User: The target is a Roadblock/LC7 domain protein from Thermaceae: MKHELDRILQTLCQALPEATGAVVASSEGLVVASYPEDLEPTRVAVMAALAHELGQRVASTLSQGNFHEATVCGEQGCVSLYSIDGGVLLAVQLPAGVNLGLVHLEARSSAYRIRQALRPSSPGF

The starting binder is an antibody Fv: VH: QVQLQESGPGLVKPSETLSLTCSVSGGSISNHSWTWIRQPPGKGLEWVGYITLYRFTNYNPSLKSRITISVAPSKNHFSLELTSMTAADTAVYYCARFDVKLFGAFHYWGQGTLVTVSS VL: DIVMTQSPVSLPVTPGEPASISCNSSQSYNDSNGISVLDWYLQKPGQSPKLMIYLVSFRAFGVPDRFSGSGSGTDFTLKISRVEAEDVGVYYCMQLLQNQYTFGPGTRVDIK

Backbone model:
């Protein structure tokens, strides 16, 4: 399972060569998988969990349903966050000026693959 | 209110495998991530490892080859196995739960169980 | 390897006086301007550790406001504005970095 997640993240970053990193995190902010190997993923995981908590509150309060995704952008780049399956998140770090349409396309495909990888190995979360 | 309680042998022979269980009451084990931490007598705390709610594990690199952490959802337990025990592994072993709003910090702790490695 | 240090090793205090404990990490998050995953625990004699501060400066539930945390990069501080007898014990910092938890060696706080 960890090997499969590593391959999915590697494929994602190959499809998005400007991405500076990708992290799969739990909703508690714990790192599950990250790419590239030299990425320090801890703050990405914690910040993804914080953004997910806020995004779920926004979506629920405004009657938009369950959290699916959010993008937070600053002057130097963006972090795009995708819900996988309740307690798991995909976070993608991006530079400024990246094509967000392409990012969403590739990241949602990766999120689907991650969800499939979790289902065969997990006892019904 | 969530409560954690460690159980297992208080004495382990050198080279044998330690097996500890943490029993969880007042909440479901399946919705959270869980950790083991140990403390040699008179010394500081050392993180052993954790298991996430999706069963991904992460272990202290100094112990990694000897650790297995697992969950038994039907019994509401999670476990630590530590192989090839030595005197350096004598410690109080704690189980703990993460709180999602504390971002990986340990809010709930068991009371700890002393494990002594002695011939 | 990540090495955490704390100073002082032992801190005798007079009740009602302030106290300050330092924690230093051998490594940082590569960006000293971002939030650090740095927590503080108190272990009272004969008890399990209790979470006091998380994410550098946020007090855990039930922790009195006389406790405050600060710091960034590799250097962090726990302050107690007015020490009380119940604050006696060993204080540990803990960092989550490189997907691992590392505890500091502890600072013993005692009433002198």
């Amino acid at each position: 399972m960890k090997h499969e997640l590593d391959r999915i993240l590697q494929t994602l970053c190959q499809a998005l060569p400007e991405a500076t990193g990708a992290v799969v995190a739990s909703s508690e902010g714990l790192v599950v998988a990250s790419y590239p190997e030299d990425l320090e993923p801890t703050r990405v995981a914690v910040m993804a969990a914080l953004a997910h908590e806020l995004g779920q509150r926004v979506a629920s309060t405004l009657s938009q349903g369950n959290f699916h995704e959010a993008t937070v952008c600053g002057e130097q780049g963006c972090v795009s966050l995708y819900s996988i399956d309740g307690g798991v998140l995909l976070a993608v770090q991006l530079p400024a000026g990246v094509n967000l349409g392409l990012v969403h396309l590739e990241a949602r495909s990766s999120a689907y693959r991650i969800r499939q990888a979790l289902r065969p190995s997990s006892p019904g979360f | 209110q969530v409560q954690l309680q460690e159980s297992g042998p208080g004495l382990v022979k050198p080279s044998e495998t330690l097996s500890l269980t943490c029993s969880v009451s007042g909440g479901s084990i399946s919705n959270h991530s869980w950790t083991w931490i140990r403390q040699p007598p008179g010394k500081g705390l050392e993180w052993v490892g954790y298991i996430t709610l999706y069963r991904f594990t992460n272990y202290n690199p100094s112990l990694k080859s000897r650790i297995t952490i697992s969950v038994a959802p039907s019994k509401n337990h999670f476990s630590l196995e530590l192989t090839s025990m030595t005197a350096a592994d004598t410690a109080v072993y704690y189980c703990a739960r993460f709180d999602v709003k504390l971002f990986g910090a340990f809010h709930y702790w068991g009371q700890g169980t002393l494990v002594t490695v002695s011939s | 390897d990540i090495v955490m240090t704390q100073s002082p090793v032992s801190l005798p205090v007079t009740p009602g006086e302030p106290a300050s404990i330092s924690c230093n990490s051998s490594q940082s998050y590569n960006d000293s301007n971002g939030i650090s995953v740095l927590d503080w625990y108190l272990q009272k004699p004969g008890q399990s550790p209790k979470l006091m501060i998380y994410l550098v400066s946020f007090r855990a539930f039930g922790v009195p406001d006389r406790f405050s945390g600060s710091g960034s990069g590799t250097d962090f501080t726990l302050k107690i504005s007015r020490v009380e007898a119940e604050d006696v014990g060993v204080y540990y910092c803990m960092q989550l970095l490189q997907n691992q938890y590392t505890f500091g060696p502890g600072t013993r706080v005692d009433i002198k």

How does it sit on the target?

Model: All structures and outcomes here are computed predictions, not measurements. H: and L: mark the binder's heavy and light chains, each numbered sequentially; unprefixed residues are the target's.

H:Ser33 and the H:Gly104 backbone hydrogen-bond to Glu28 in a target loop. H:Tyr50, H:Phe98 and H:Val100 pack around that loop, while H:Tyr54 and H:Phe56 cover a hydrophobic patch including Val32, Val88 and Leu118. The light chain lies along a helix, where L:Asp31 forms a salt bridge with Arg43, L:Val37 meets Val46 and L:Ile35 meets Met47.

Each mutant is compared with the template, the best design so far.

User: Evaluate the effect of H:Phe98Ile on affinity.

Model: Predicted affinity decreases. In the template, this CDR-H3 ring rests against Glu28 and Leu30. Isoleucine may cover them less well, but the mutant has no reliable pose to confirm that.

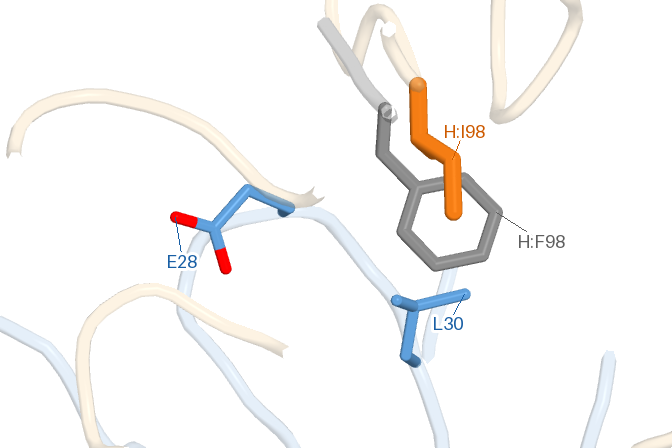
H:Phe98Ile beside Glu28 and Leu30, with the old side chain gray, the new one orange and target residues blue. The close-ups each come from a single predicted structure, whose polar contacts are dashed; the text goes by what most predictions agree on, which may be fewer bonds.

User: Might H:Ser33Ile, H:Tyr54Ile and L:Asn30Arg together bind more poorly?

Model: Yes, poorer binding is expected. H:Ser33 gives up the hydroxyl that bonds to Glu28, and H:Tyr54 the ring lying on Val88 and Leu118; L:Asn30 has no stable contact to lose. The new contacts are uncertain, and no single mutation can be blamed.

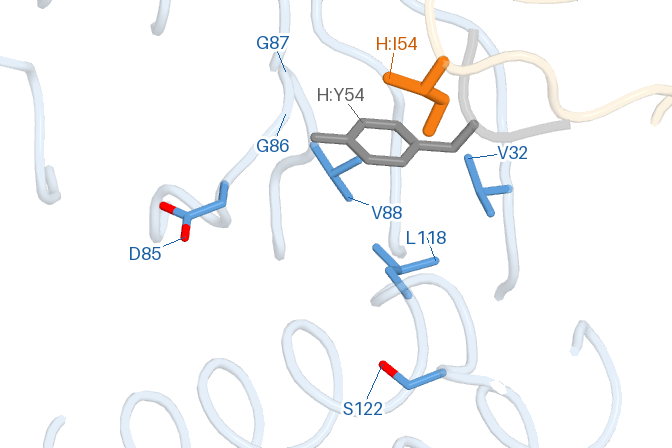
H:Tyr54Ile with nearby Asp85, Val88 and Leu118.

User: Predict the outcome of L:Leu97Met on complex formation.

Model: Complex formation is predicted to be disfavoured. This CDR-L3 leucine only grazes Glu40 and Thr42, and the mutant cannot be placed with confidence, so the contacts do not explain the loss.

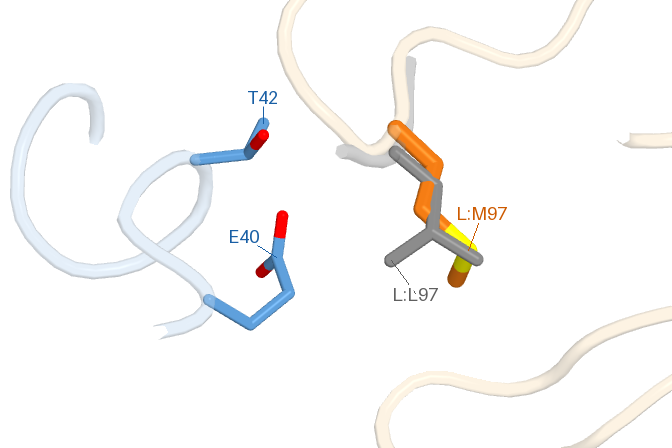
L:Leu97Met beside Glu40 and Thr42.

User: How does H:Phe98Tyr fare against the template?

Model: It is predicted to fare worse. Tyrosine keeps the ring that meets Glu28 and Leu30 but adds a hydroxyl, which may lack room or a bonding partner. Without a dependable pose, that remains an inference.

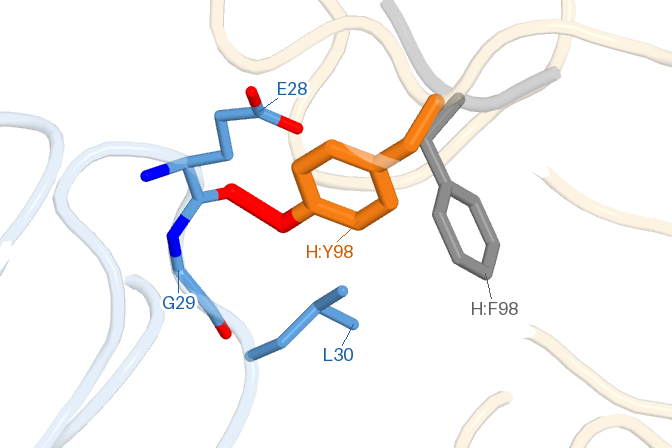
H:Phe98Tyr beside Glu28, Gly29 and Leu30.

User: Which way does affinity move with H:Tyr50Trp, H:Phe56Tyr and H:Phe98Leu?

Model: Downward, in the prediction. In CDR-H2, the ring on Leu30 grows, and the ring among Met1, Leu5, Val32 and Leu118 becomes more polar. H:Phe98 loses its ring altogether. Any of these could spoil the fit, and the mutant's arrangement is unresolved.

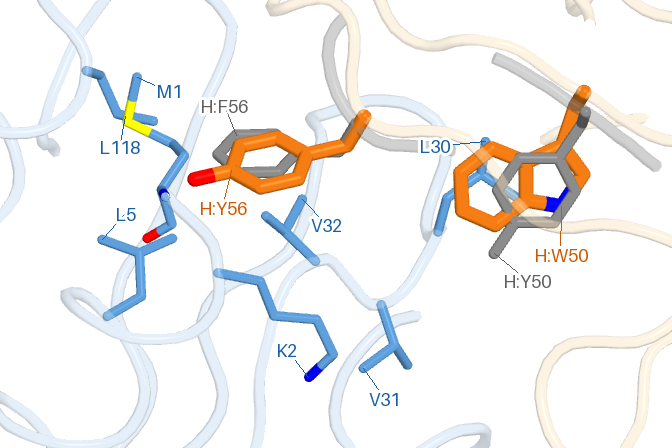
H:Phe56Tyr and H:Tyr50Trp with Met1, Leu5, Leu30, Val32 and Leu118.

User: Tag H:Phe98Val as better, worse or a tie.

Model: Worse, as modelled, with no trustworthy pose. Valine has less reach toward Glu28 and Leu30. Since isoleucine and tyrosine also lose, this template seems to prefer phenylalanine's particular shape and nonpolar ring.

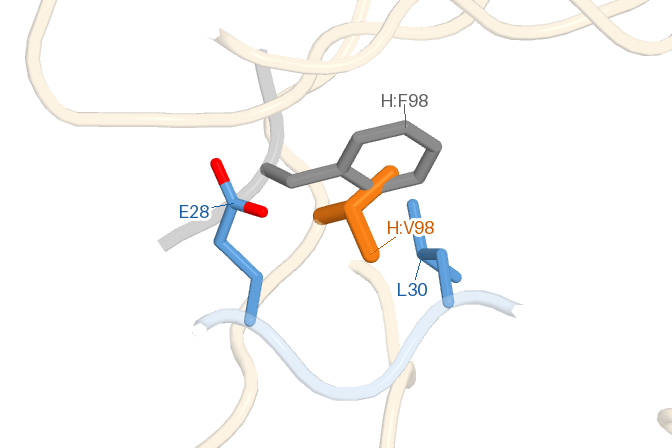
H:Phe98Val beside Glu28 and Leu30.

User: Evaluate the effect of H:Ser33Leu, H:Val100Pro and L:Leu97Thr on affinity.

Model: Computed affinity decreases. Leucine cannot replace serine's side-chain hydrogen bond to Glu28, and proline may bend CDR-H3 where valine meets Ser27 and Glu28. L:Leu97 has only marginal contacts. The mutant's placement is uncertain, and the effects cannot be separated.

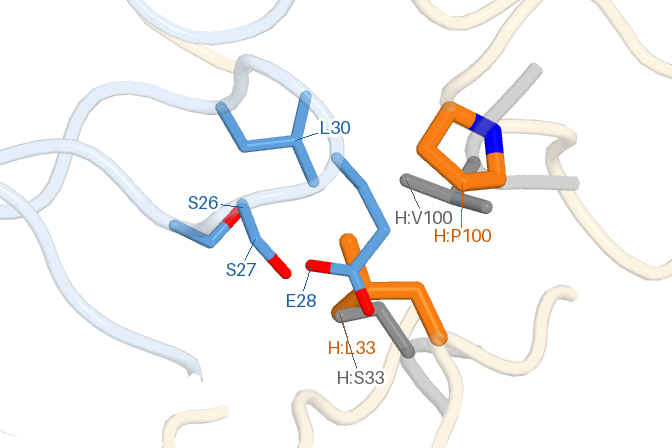
H:Ser33Leu and H:Val100Pro with Ser26, Ser27, Glu28 and Leu30.

User: Might L:Tyr29Phe, L:Gly34Ala and L:Ile35Leu together bind more poorly?

Model: Yes, weaker binding is expected. In the template's CDR-L1, L:Tyr29 packs against Arg43 and bonds to it through the backbone, L:Gly34 brushes it, and L:Ile35 rests on Met47. Even conservative mutations could reshape this loop, especially at a glycine, though no reliable pose shows how.

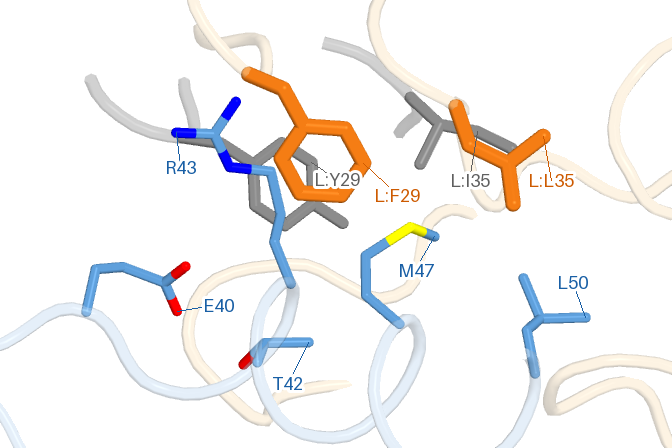
L:Tyr29Phe and L:Ile35Leu with Thr42, Arg43 and Met47.

User: Predict the outcome of H:Leu53Ala on complex formation.

Model: Complex formation is predicted to be favoured, and this mutant becomes the template. The CDR-H2 leucine hardly reaches Glu28, and alanine makes no lasting contact. Elsewhere, H:Lys101 now packs against Glu53. Trimming a bulky, little-used side chain may let the other loops settle better.

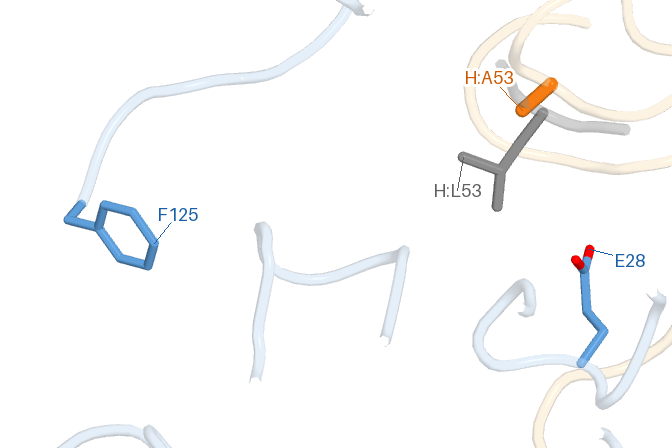
H:Leu53Ala with Glu28 and Phe125.

User: How does the mutant with H:Asn58Lys, H:Lys101Arg and H:Phe106Lys fare?

Model: It is predicted to fare far better, and all three mutations join the template. Positions H:58 and H:106 have no steady target contact before or after. H:Arg101 loses lysine's packing on Glu53 and stays near the like-charged Arg57.

The gains lie elsewhere: H:His32 hydrogen-bonds to Glu28, H:Ser33 to Ser26, and H:Asn31 meets Gly86. Meanwhile H:Phe98 leaves Glu28 and Leu30, and H:Val100 leaves Ser27. This suggests a reseating that draws CDR-H1 in, but no one mutation can be credited.

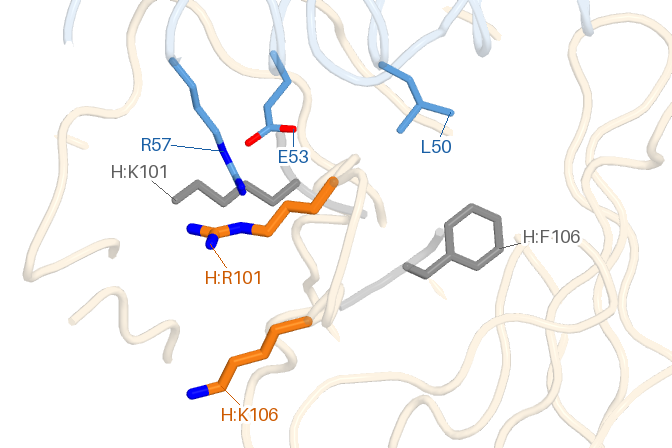
H:Lys101Arg and H:Phe106Lys with Leu50, Glu53 and Arg57.

User: Which way does affinity move with L:Leu55Ser?

Model: Predicted affinity moves downward. The CDR-L2 leucine skims Val46 and Leu50, whereas serine holds no contact. H:Arg101 gains packing on Glu53, but hydrogen bonds vanish from H:His32 to Glu28, H:Ser33 to Ser26 and H:Tyr54 to the Gly86 backbone. The leucine may help orient the whole Fv against this hydrophobic surface.

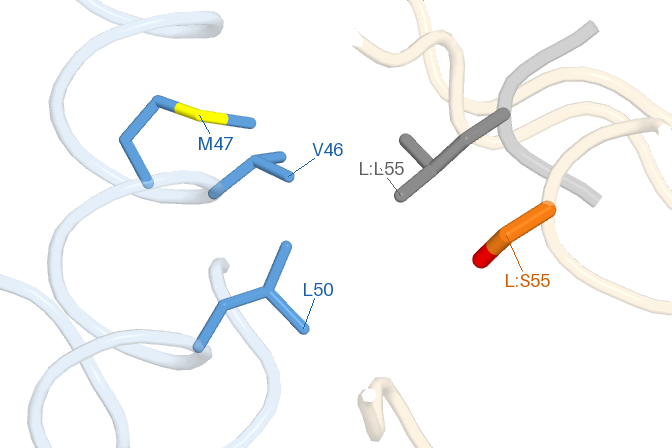
L:Leu55Ser beside Val46, Met47 and Leu50.

User: Tag L:Gln100Arg as better, worse or a tie.

Model: A predicted tie, so the template stays. Neither side chain engages the target steadily from this CDR-L3 position, which may be why the charge is tolerated. L:Leu97 gains packing on Glu40 without evident benefit.

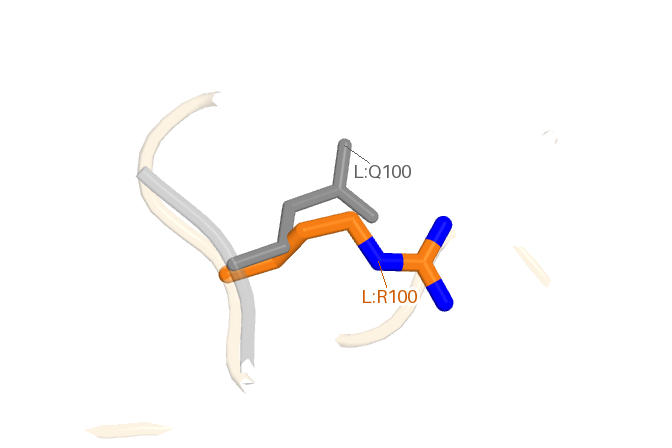
L:Gln100Arg, with no target residue close enough to draw.

User: Evaluate the effect of H:Arg101His, L:Ile35Gln and L:Leu96Ser on affinity.

Model: Predicted affinity decreases sharply. Histidine packs against and hydrogen-bonds to Glu53, and glutamine still meets Met47. However, L:Leu96 packs against Leu30 and Thr42, while serine only grazes Thr42. H:Ser33 shifts its packing from Glu28 to Leu30, and both it and H:Thr52 lose contacts with Ser26. Lost hydrophobic support is a plausible cause, though the mutations are not tested separately.

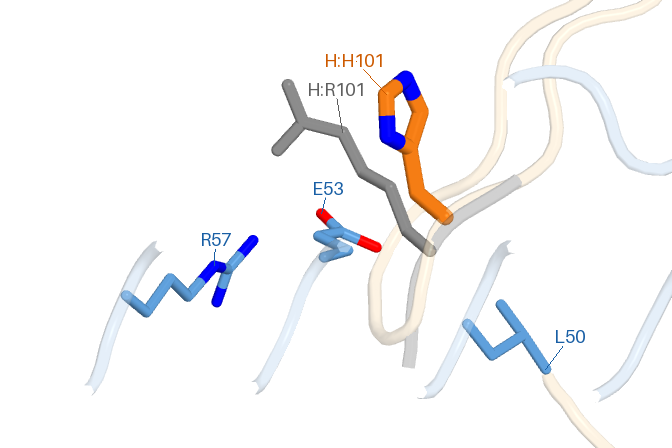
H:Arg101His with Leu50, Glu53 and Arg57.

User: Might H:Asn31Asp bind more poorly?

Model: No; binding is expected to be similar, and the template stays. Both residues rest against Gly86, suggesting that their shared shape matters more than charge at this CDR-H1 position.

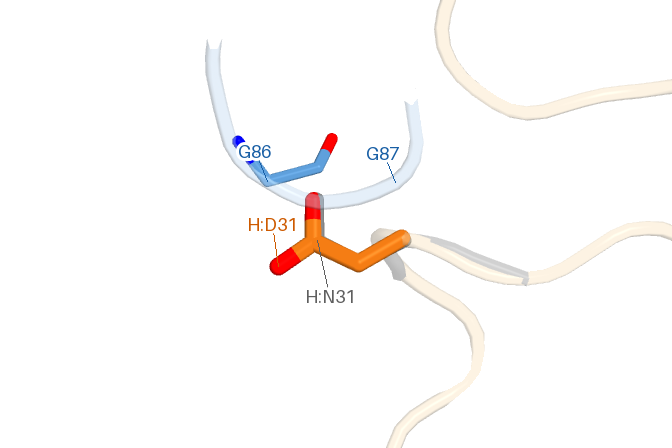
H:Asn31Asp beside Gly86 and Gly87.

User: Predict the outcome of H:Tyr54Ala on complex formation.

Model: It is predicted to leave complex formation about the same, so the mutation is not kept. Tyrosine's hydrogen bonds to Asp85 and the Gly86 backbone go, as does L:Gln98's backbone bond to Glu40. Yet alanine still meets Val88 and Leu118 and adds Val32, while H:Thr52 moves from Ser26 to Val32. This hydrophobic repacking may offset the losses.

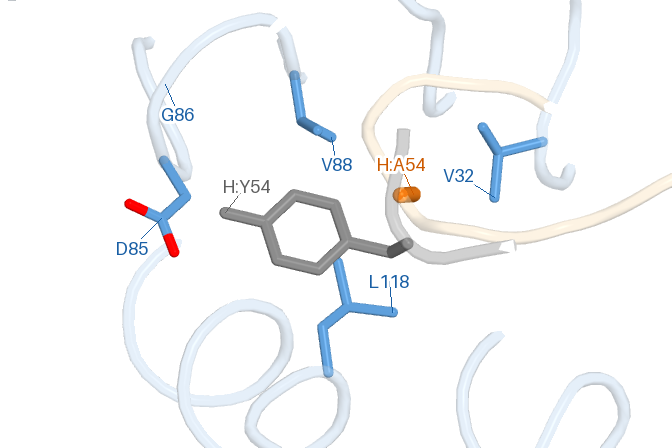
H:Tyr54Ala with Val32, Asp85, Gly86, Val88 and Leu118.

User: Which design is best overall?

Model: The one carrying H:Leu53Ala, H:Asn58Lys, H:Lys101Arg and H:Phe106Lys. Its interface is modelled confidently, and it is predicted to bind far better than the start.

Its sequence is: VH: QVQLQESGPGLVKPSETLSLTCSVSGGSISNHSWTWIRQPPGKGLEWVGYITAYRFTKYNPSLKSRITISVAPSKNHFSLELTSMTAADTAVYYCARFDVRLFGAKHYWGQGTLVTVSS VL: DIVMTQSPVSLPVTPGEPASISCNSSQSYNDSNGISVLDWYLQKPGQSPKLMIYLVSFRAFGVPDRFSGSGSGTDFTLKISRVEAEDVGVYYCMQLLQNQYTFGPGTRVDIK

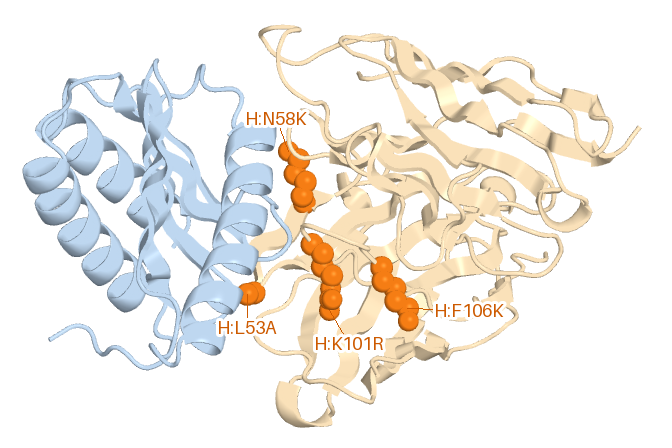
The whole final complex, with the target pale blue, the binder pale orange and side chains that differ from the start as orange spheres.

User: What does this target want from a binder?

Model: The predictions favour hydrogen-bonding side chains at H:32 and H:33 for the loop around Glu28, flanked by hydrophobic packing. H:Tyr50, L:Leu96 and L:Tyr101 surround Leu30, and H:Phe56 covers Leu5, Val32 and Leu118. Along the helix, acidic L:Asp31 pairs with Arg43, while aliphatic L:Ile35, L:Val37, H:Val100 and H:Leu102 cover the face formed by Val46, Met47, Leu50 and Leu54.

They also favour a small residue at H:53 and, as a set, the basic residues at H:58, H:101 and H:106, apparently through indirect effects. H:31, H:54 and L:100 tolerate the single mutations tried.

They argue against serine at L:55, methionine at L:97, and the replacements tried for H:Phe98 in the starting design. Bulky hydrophobic residues at H:33 and a small polar one at L:96 also look risky, though that evidence comes only from combined mutations.